The target was a DUF7793 domain-containing protein from Thalassotalea. Its binding site comprised a helical surface, an adjacent strand and the N-terminal loop.

Target sequence: MIQNQHGCVHIECQGNIIIATLTGAFNDLGANTYAQGVEKVVESFHENKYAILVDNTKLEGGTPEAYQIVEQHNQWLNSTSLVAKAFVVRSEVTTNLIKSLSPSVNQQTTKSFNEKSEAMKWLQTLLK

Starting nanobody: QVQLQESGGGLVQAGGSLRLSCAASGSIFSFNEMGWYRQAPGKLRELVAAIRSGGSTKYADSVKGRFTISRDNAKNTVYLQMNSLKAEDTAVYYCNAWNMVNNVLDIYWGQGTQVTVSS

Folding the sequences together gives this model.
């Protein structure tokens, strides 16, 4: 049984903006790493407003179990002080697939961008 | 390079006890949080218990009162004392740890240890 993470996750913060970069194809462990990492950072903001940038430009997909974890994660986020989530993608197809596989995203204020810098500007404006 | 190694899993009768250990190697300082997740066949991985470096703890509702998490910061080791085990506690238990350094989050997982509770 292979227990290694599939999919690479990098999570950092700039102020109250969480920046998650997802690379490759994700299994359940990779999705848990993403979800748990973001949630731990959100908890460190307590009840303060925050935003998320998800860089999906190198995302190659995931297993059904990975998307179930992402849906549970988005249900949890919807009970927090999340102001907006920006998706950085090469194609809107990626964003549409994510929304289809995680319907709880539709309760969030979201926008897709081709450039990370434009996504950051949008989020910074909304957090003011 | 940080590695997490679980031990202490095995086969136990319902009502019995087990103590899991997870030792971190390659780390030069304490983690912000260490904890345990579990995954039963056909289910998603779920949090069991977590403990922060300051000692505060968090437990899944299903294990409160039966499981106790503790840590030894000097050994970079986390323990899970599991009492009054039930069949539904059967799962692979994974150690987890994380740090935030320079606003970058680092998360680590162990390879898992099997716990099987027979009736």
């Amino acid at each position: 049984m292979i227990q290694n993470q599939h999919g690479c996750v990098h999570i950092e913060c700039q102020g109250n903006i969480i920046i998650a970069t997802l690379t490759g194809a994700f299994n359940d462990l990779g999705a848990n790493t993403y979800a748990q990492g973001v949630e731990k950072v959100v908890e460190s903001f307590h009840e303060n407003k925050y935003a998320i940038l998800v860089d999906n430009t190198k995302l190659e997909g995931g297993t059904p179990e990975a998307y179930q974890i992402v849906e549970q994660h988005n249900q949890w986020l919807n009970s927090t002080s999340l102001v907006a989530k920006a998706f950085v993608v090469r194609s809107e197809v990626t964003t549409n697939l994510i929304k289809s596989l995680s319907p709880s995203v539709n309760q969030q204020t979201t926008k897709s961008f081709n450039e990370k810098s434009e996504a950051m500007k949008w989020l910074q404006t909304l957090l003011k | 390079q940080v590695q997490l190694q679980e031990s202490g899993g095995g086969l136990v009768q319902a009502g019995g006890s087990l103590r899991l250990s997870c030792a971190a190697s390659g780390s030069i300082f304490s983690f912000n949080e260490m904890g345990w997740y579990r995954q039963a066949p056909g289910k998603l991985r779920e949090l069991v218990a977590a403990i922060r470096s300051g000692g505060s703890t968090k437990y899944a509702d299903s294990v409160k009162g039966r499981f106790t998490i503790s840590r030894d910061n000097a050994k970079n080791t986390v323990y899970l004392q599991m009492n009054s085990l039930k069949a539904e506690d059967t799962a692979v238990y994974y150690c987890n740890a994380w740090n935030m350094v320079n606003n970058v989050l680092d998360i680590y997982w162990g390879q898992g240890t099997q716990v099987t509770v027979s009736s």

All structures and outcomes below are model predictions, unverified by experiment. Residues are numbered sequentially along each chain, not by an antibody scheme.

In the starting design, the binder's CDR3 paired with the target strand through backbone hydrogen bonds to I11 and C13, while framework residues met the helices. Each variant was compared with the parent sequence, the best design up to that point.

## Variant 1: M100F

M100 in CDR3 rested against target V41. The calculation was indifferent to M100F, and the parent sequence was retained. Phenylalanine reached target C13 as well as V41, without evident benefit.

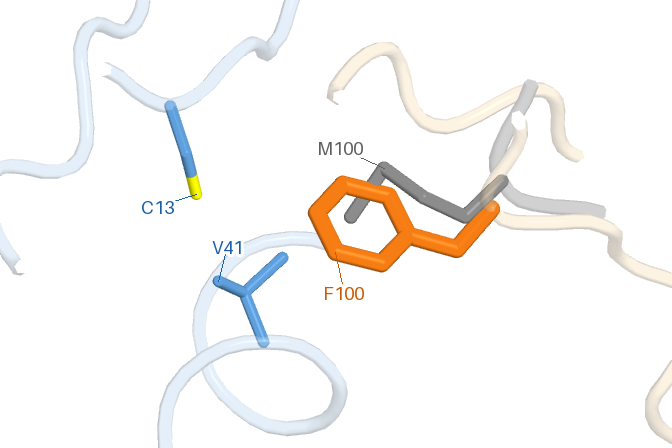
M100F beside target C13 and V41, with the old side chain gray, the new one orange and target residues blue. The close-ups each come from a single predicted structure, whose polar contacts are dashed; the discussion ignores those that don't recur across predictions.

## Variant 2: I28S+L105I

I28 in CDR1 had no stable target contact, whereas L105 in CDR3 bonded to the backbone of target I11 and packed against I11 and G37. The pair was strongly favored by the calculation and became the parent sequence.

I105 kept those contacts and added target K40 and V41, while S28 made none. Target Q36 gained a hydrogen bond from binder N96 and packing from I107, but lost packing from Y37. Beta-branched isoleucine plausibly suited the strand pairing and fitted the helix better, although neither mutation was tested alone.

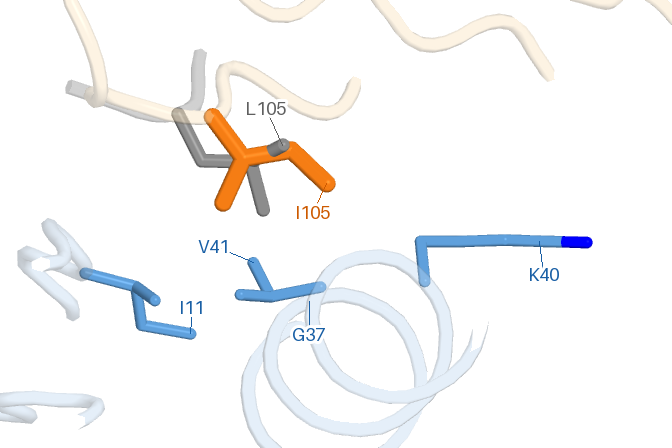
L105I with target I11, G37, K40 and V41.

## Variant 3: E33I+I107V

E33 in CDR1 formed a salt bridge with target K40, and I107 in CDR3 lay against target T33, Q36 and G37. The calculation strongly disfavored this variant. The binder adopted another pose, with I33 on target S79 and V107 grazing target Q72. Loss of the charge pair, reduced packing or both may have undermined the original arrangement.

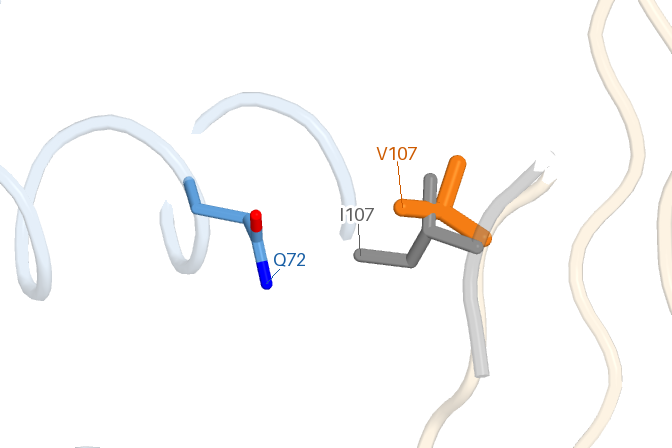
I107V near target Q72, with the old binder superimposed on the new pose.

## Variant 4: N103L

N103 in CDR3 contacted target C13 through packing and a backbone hydrogen bond. Leucine was strongly disfavored, and the binder could not be placed reliably. Because the bond involved only backbone atoms, the cause may have been loop shape: asparagine adopts turn conformations that leucine tolerates less well.

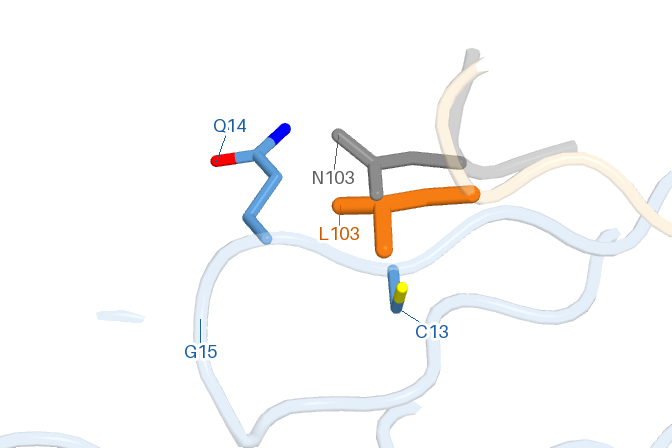
N103L overlaid on the earlier pose, beside target C13, Q14 and G15.

## Variant 5: N99R+I105L

In CDR3, N99 had no persistent target contact, while I105 touched target I11, G37, K40 and V41. The combination was disfavored by the calculation. L105 lost K40 and V41, binder N96 lost its bond to target Q36, and I107 left target T33 and G37, although V104 gained target E12. This partial reversal of variant 2 suggested that isoleucine mattered, without excluding an effect of R99.

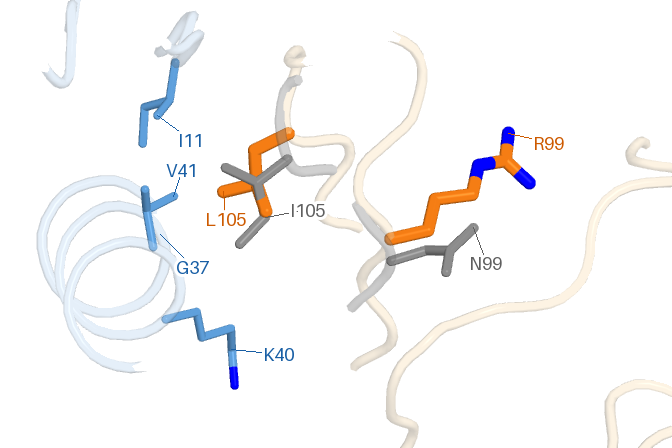
N99R+I105L with target I11, G37, K40 and V41.

## Variant 6: N103Y

N103, the binder's backbone partner for target C13, was changed to tyrosine. The calculation disfavored the mutation. Both C13 contacts survived, and binder R45 and Y94 gained hydrogen bonds to target Q3, so the contacts did not explain the decline.

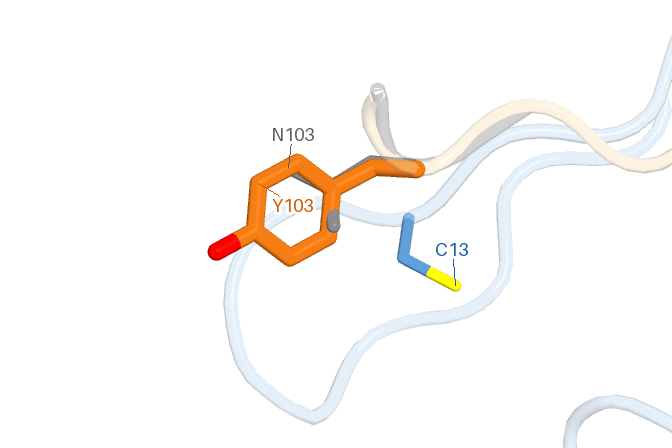
N103Y beside target C13.

## Variant 7: S53V

S53 in CDR2 made no lasting contact with the target. S53V was favored by the calculation and joined I28S+L105I in the parent sequence. Valine made no stable contact either, so any benefit was presumably indirect, perhaps through loop conformation.

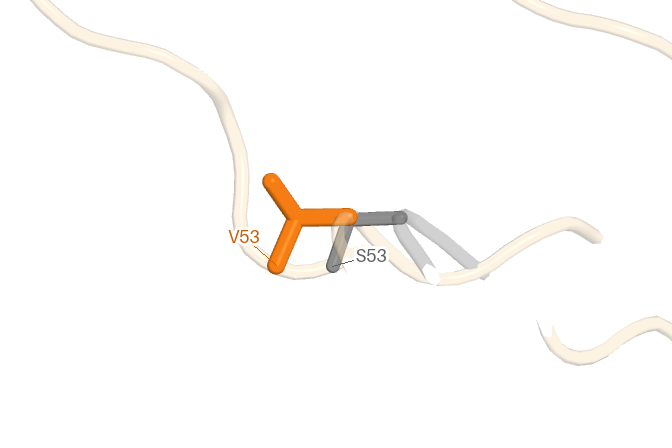
S53V, with no target residue near enough to draw.

## Variant 8: N99R+M100F

Binder N99 still lacked a steady partner, and M100 only brushed target V41 and S44. The calculation favored the pair, and both mutations were carried forward.

F100 packed against target C13, V41 and S44, while R99 had no stable contact. Binder R52 gained a salt bridge with target E43, though it also approached the like-charged K40. The larger ring may have covered this patch better. However, M100F alone had been neutral in an earlier background, and N99R had appeared in a disfavored pair, so neither could be credited individually.

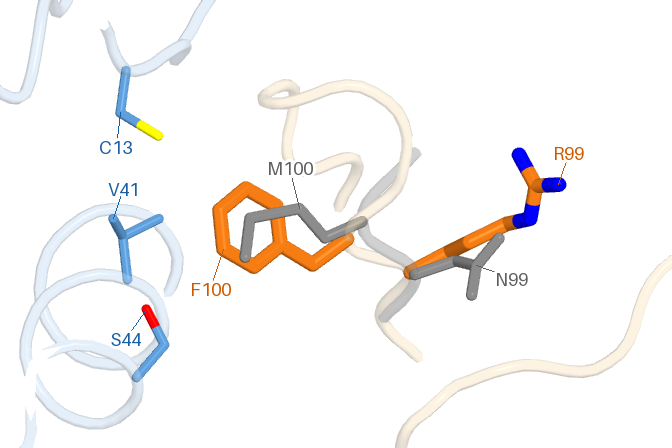
N99R+M100F with target C13, V41 and S44.

## Variant 9: N96R

N96, at the base of CDR3, formed a hydrogen bond with target Q36. Arginine was strongly disfavored by the calculation. No reliable complex emerged, possibly because the long, charged side chain did not fit where a small amide had.

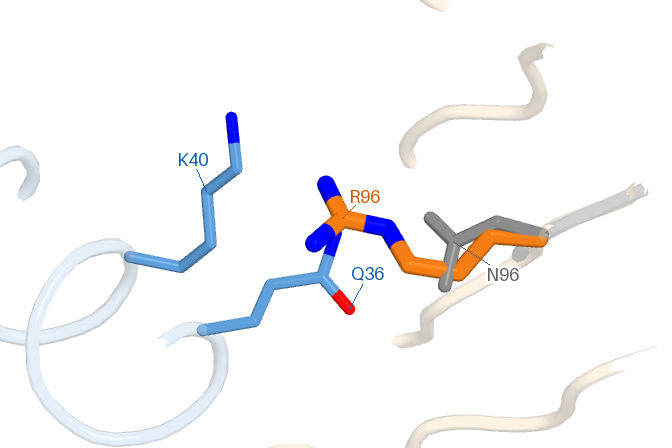
N96R overlaid on the earlier pose, near target Q36 and K40.

## Variant 10: W98I

W98 in CDR3 lay against target K40. The calculation strongly disfavored W98I. Isoleucine still touched K40 and also reached target Q36, so contact alone was insufficient. The broad indole ring probably covered the lysine's aliphatic stem, or supported the loop, more effectively.

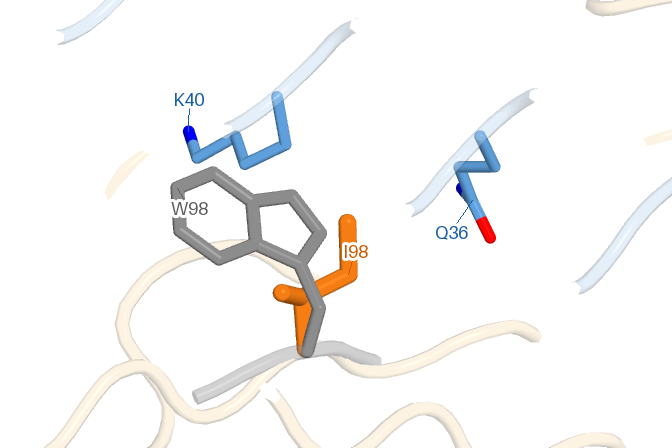
W98I with target Q36 and K40.

## Variant 11: E33P+N103Y

Binder E33 paired with target K40, and N103 with the backbone of target C13. This variant was strongly disfavored, and its binding mode was uncertain. Proline removed the charge and may have distorted CDR1, but N103Y had already been disfavored alone and could have contributed.

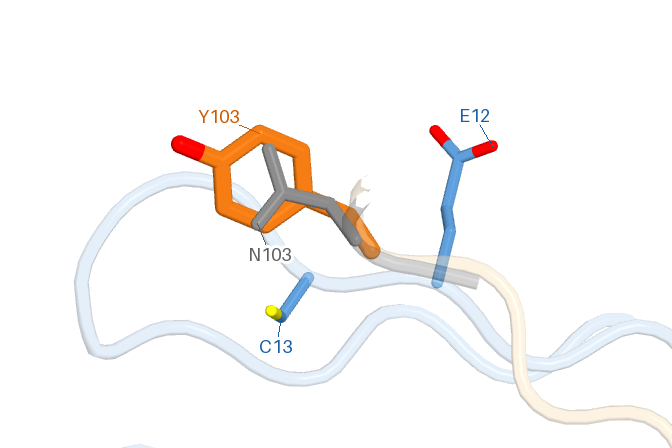
N103Y overlaid on the earlier pose, beside target E12 and C13.

## Variant 12: R52Y+F100V

R52 in CDR2 bridged to target E43 near K40, and binder F100 covered target C13, V41 and S44. The calculation strongly disfavored the pair and gave no dependable placement. Removing the salt bridge or shrinking the hydrophobic side chain could each have been responsible.

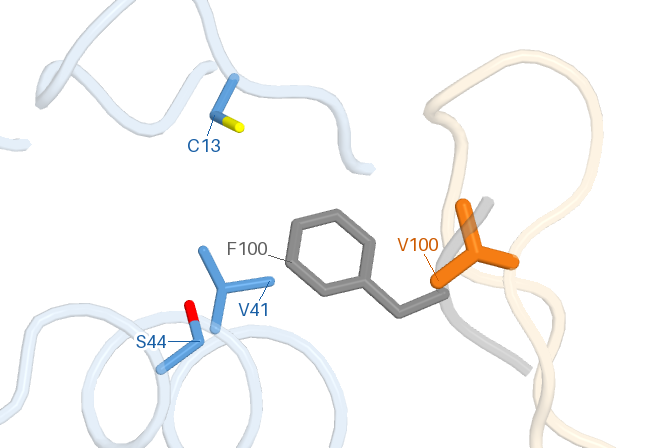
F100V overlaid on the earlier pose, with target C13, V41 and S44.

## Variant 13: N96V

Binder N96, hydrogen-bonded to target Q36, was replaced by the similarly sized valine. The mutation was strongly disfavored, leaving the pose unresolved. Valine's side chain cannot form hydrogen bonds, which suggested that compactness without polarity was inadequate here.

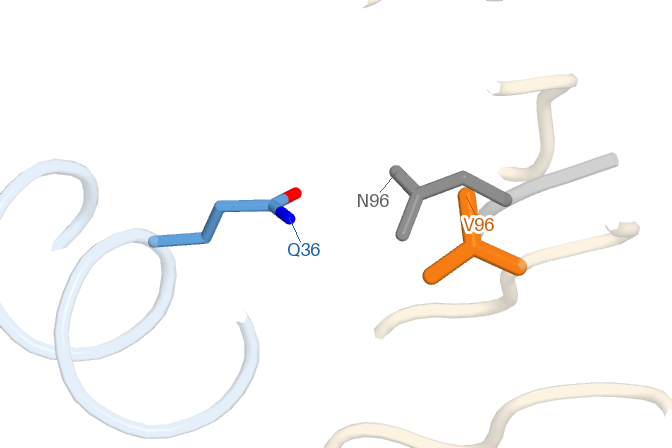
N96V beside target Q36.

## Variant 14: N96K+F100L

These CDR3 mutations replaced the amide bonded to target Q36 and the ring lying on target C13, V41 and S44. They were strongly disfavored by the calculation, which found no convincing pose. The result matched the other N96 replacements, although a cost from F100L could not be separated.

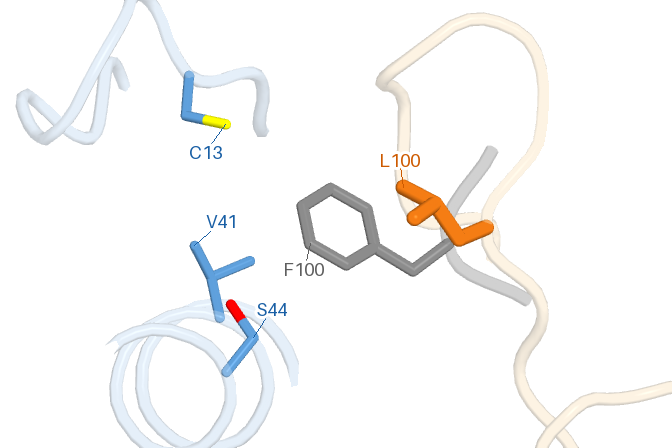
F100L overlaid on the earlier pose, with target C13, V41 and S44.

## Variant 15: I105W

Binder I105 sat between target I11 on the strand and G37, K40 and V41 on the helix. The calculation strongly disfavored tryptophan. The binder had no well-defined position, probably because the indole was too bulky for this groove.

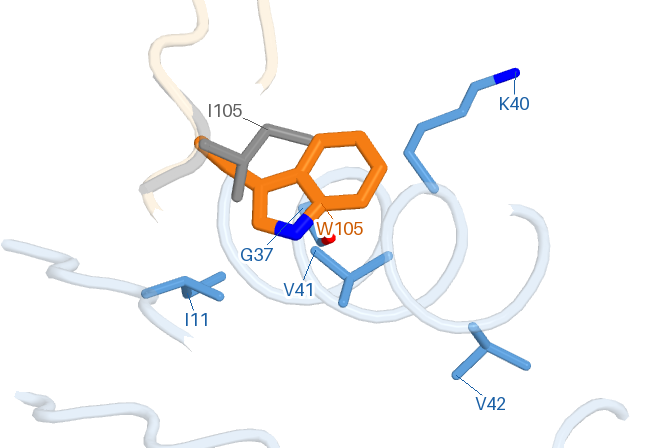
I105W overlaid on the earlier pose, with target I11, G37, K40, V41 and V42.

## Final design and target preferences

The best design was variant 8, carrying I28S+S53V+N99R+M100F+L105I. It was strongly favored over the starting nanobody, and its interface was predicted with confidence.

Final sequence: QVQLQESGGGLVQAGGSLRLSCAASGSSFSFNEMGWYRQAPGKLRELVAAIRVGGSTKYADSVKGRFTISRDNAKNTVYLQMNSLKAEDTAVYYCNAWRFVNNVIDIYWGQGTQVTVSS

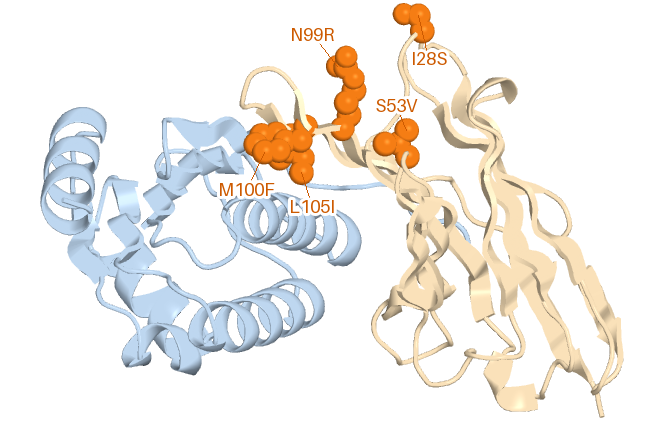
The final complex, with the target pale blue, the binder pale orange and mutated side chains as orange spheres.

The predictions favored a CDR3 that paired with the backbone of target I11 and C13 while packing against the neighboring helix. On the binder, this meant asparagine at 103, a medium-sized branched isoleucine at 105, tryptophan at 98 over target K40, and a small amide at 96 for target Q36. Combined mutations gave less direct support for aromatic F100, aliphatic I107, and the salt bridges from binder E33 and R52 to target K40 and E43. Valine was also preferred at 53, outside the contact surface.

The predictions argued against long cationic or nonpolar residues at binder position 96, a smaller aliphatic residue at 98, leucine or tyrosine at 103, a bulky ring at 105, and combinations that removed either salt bridge.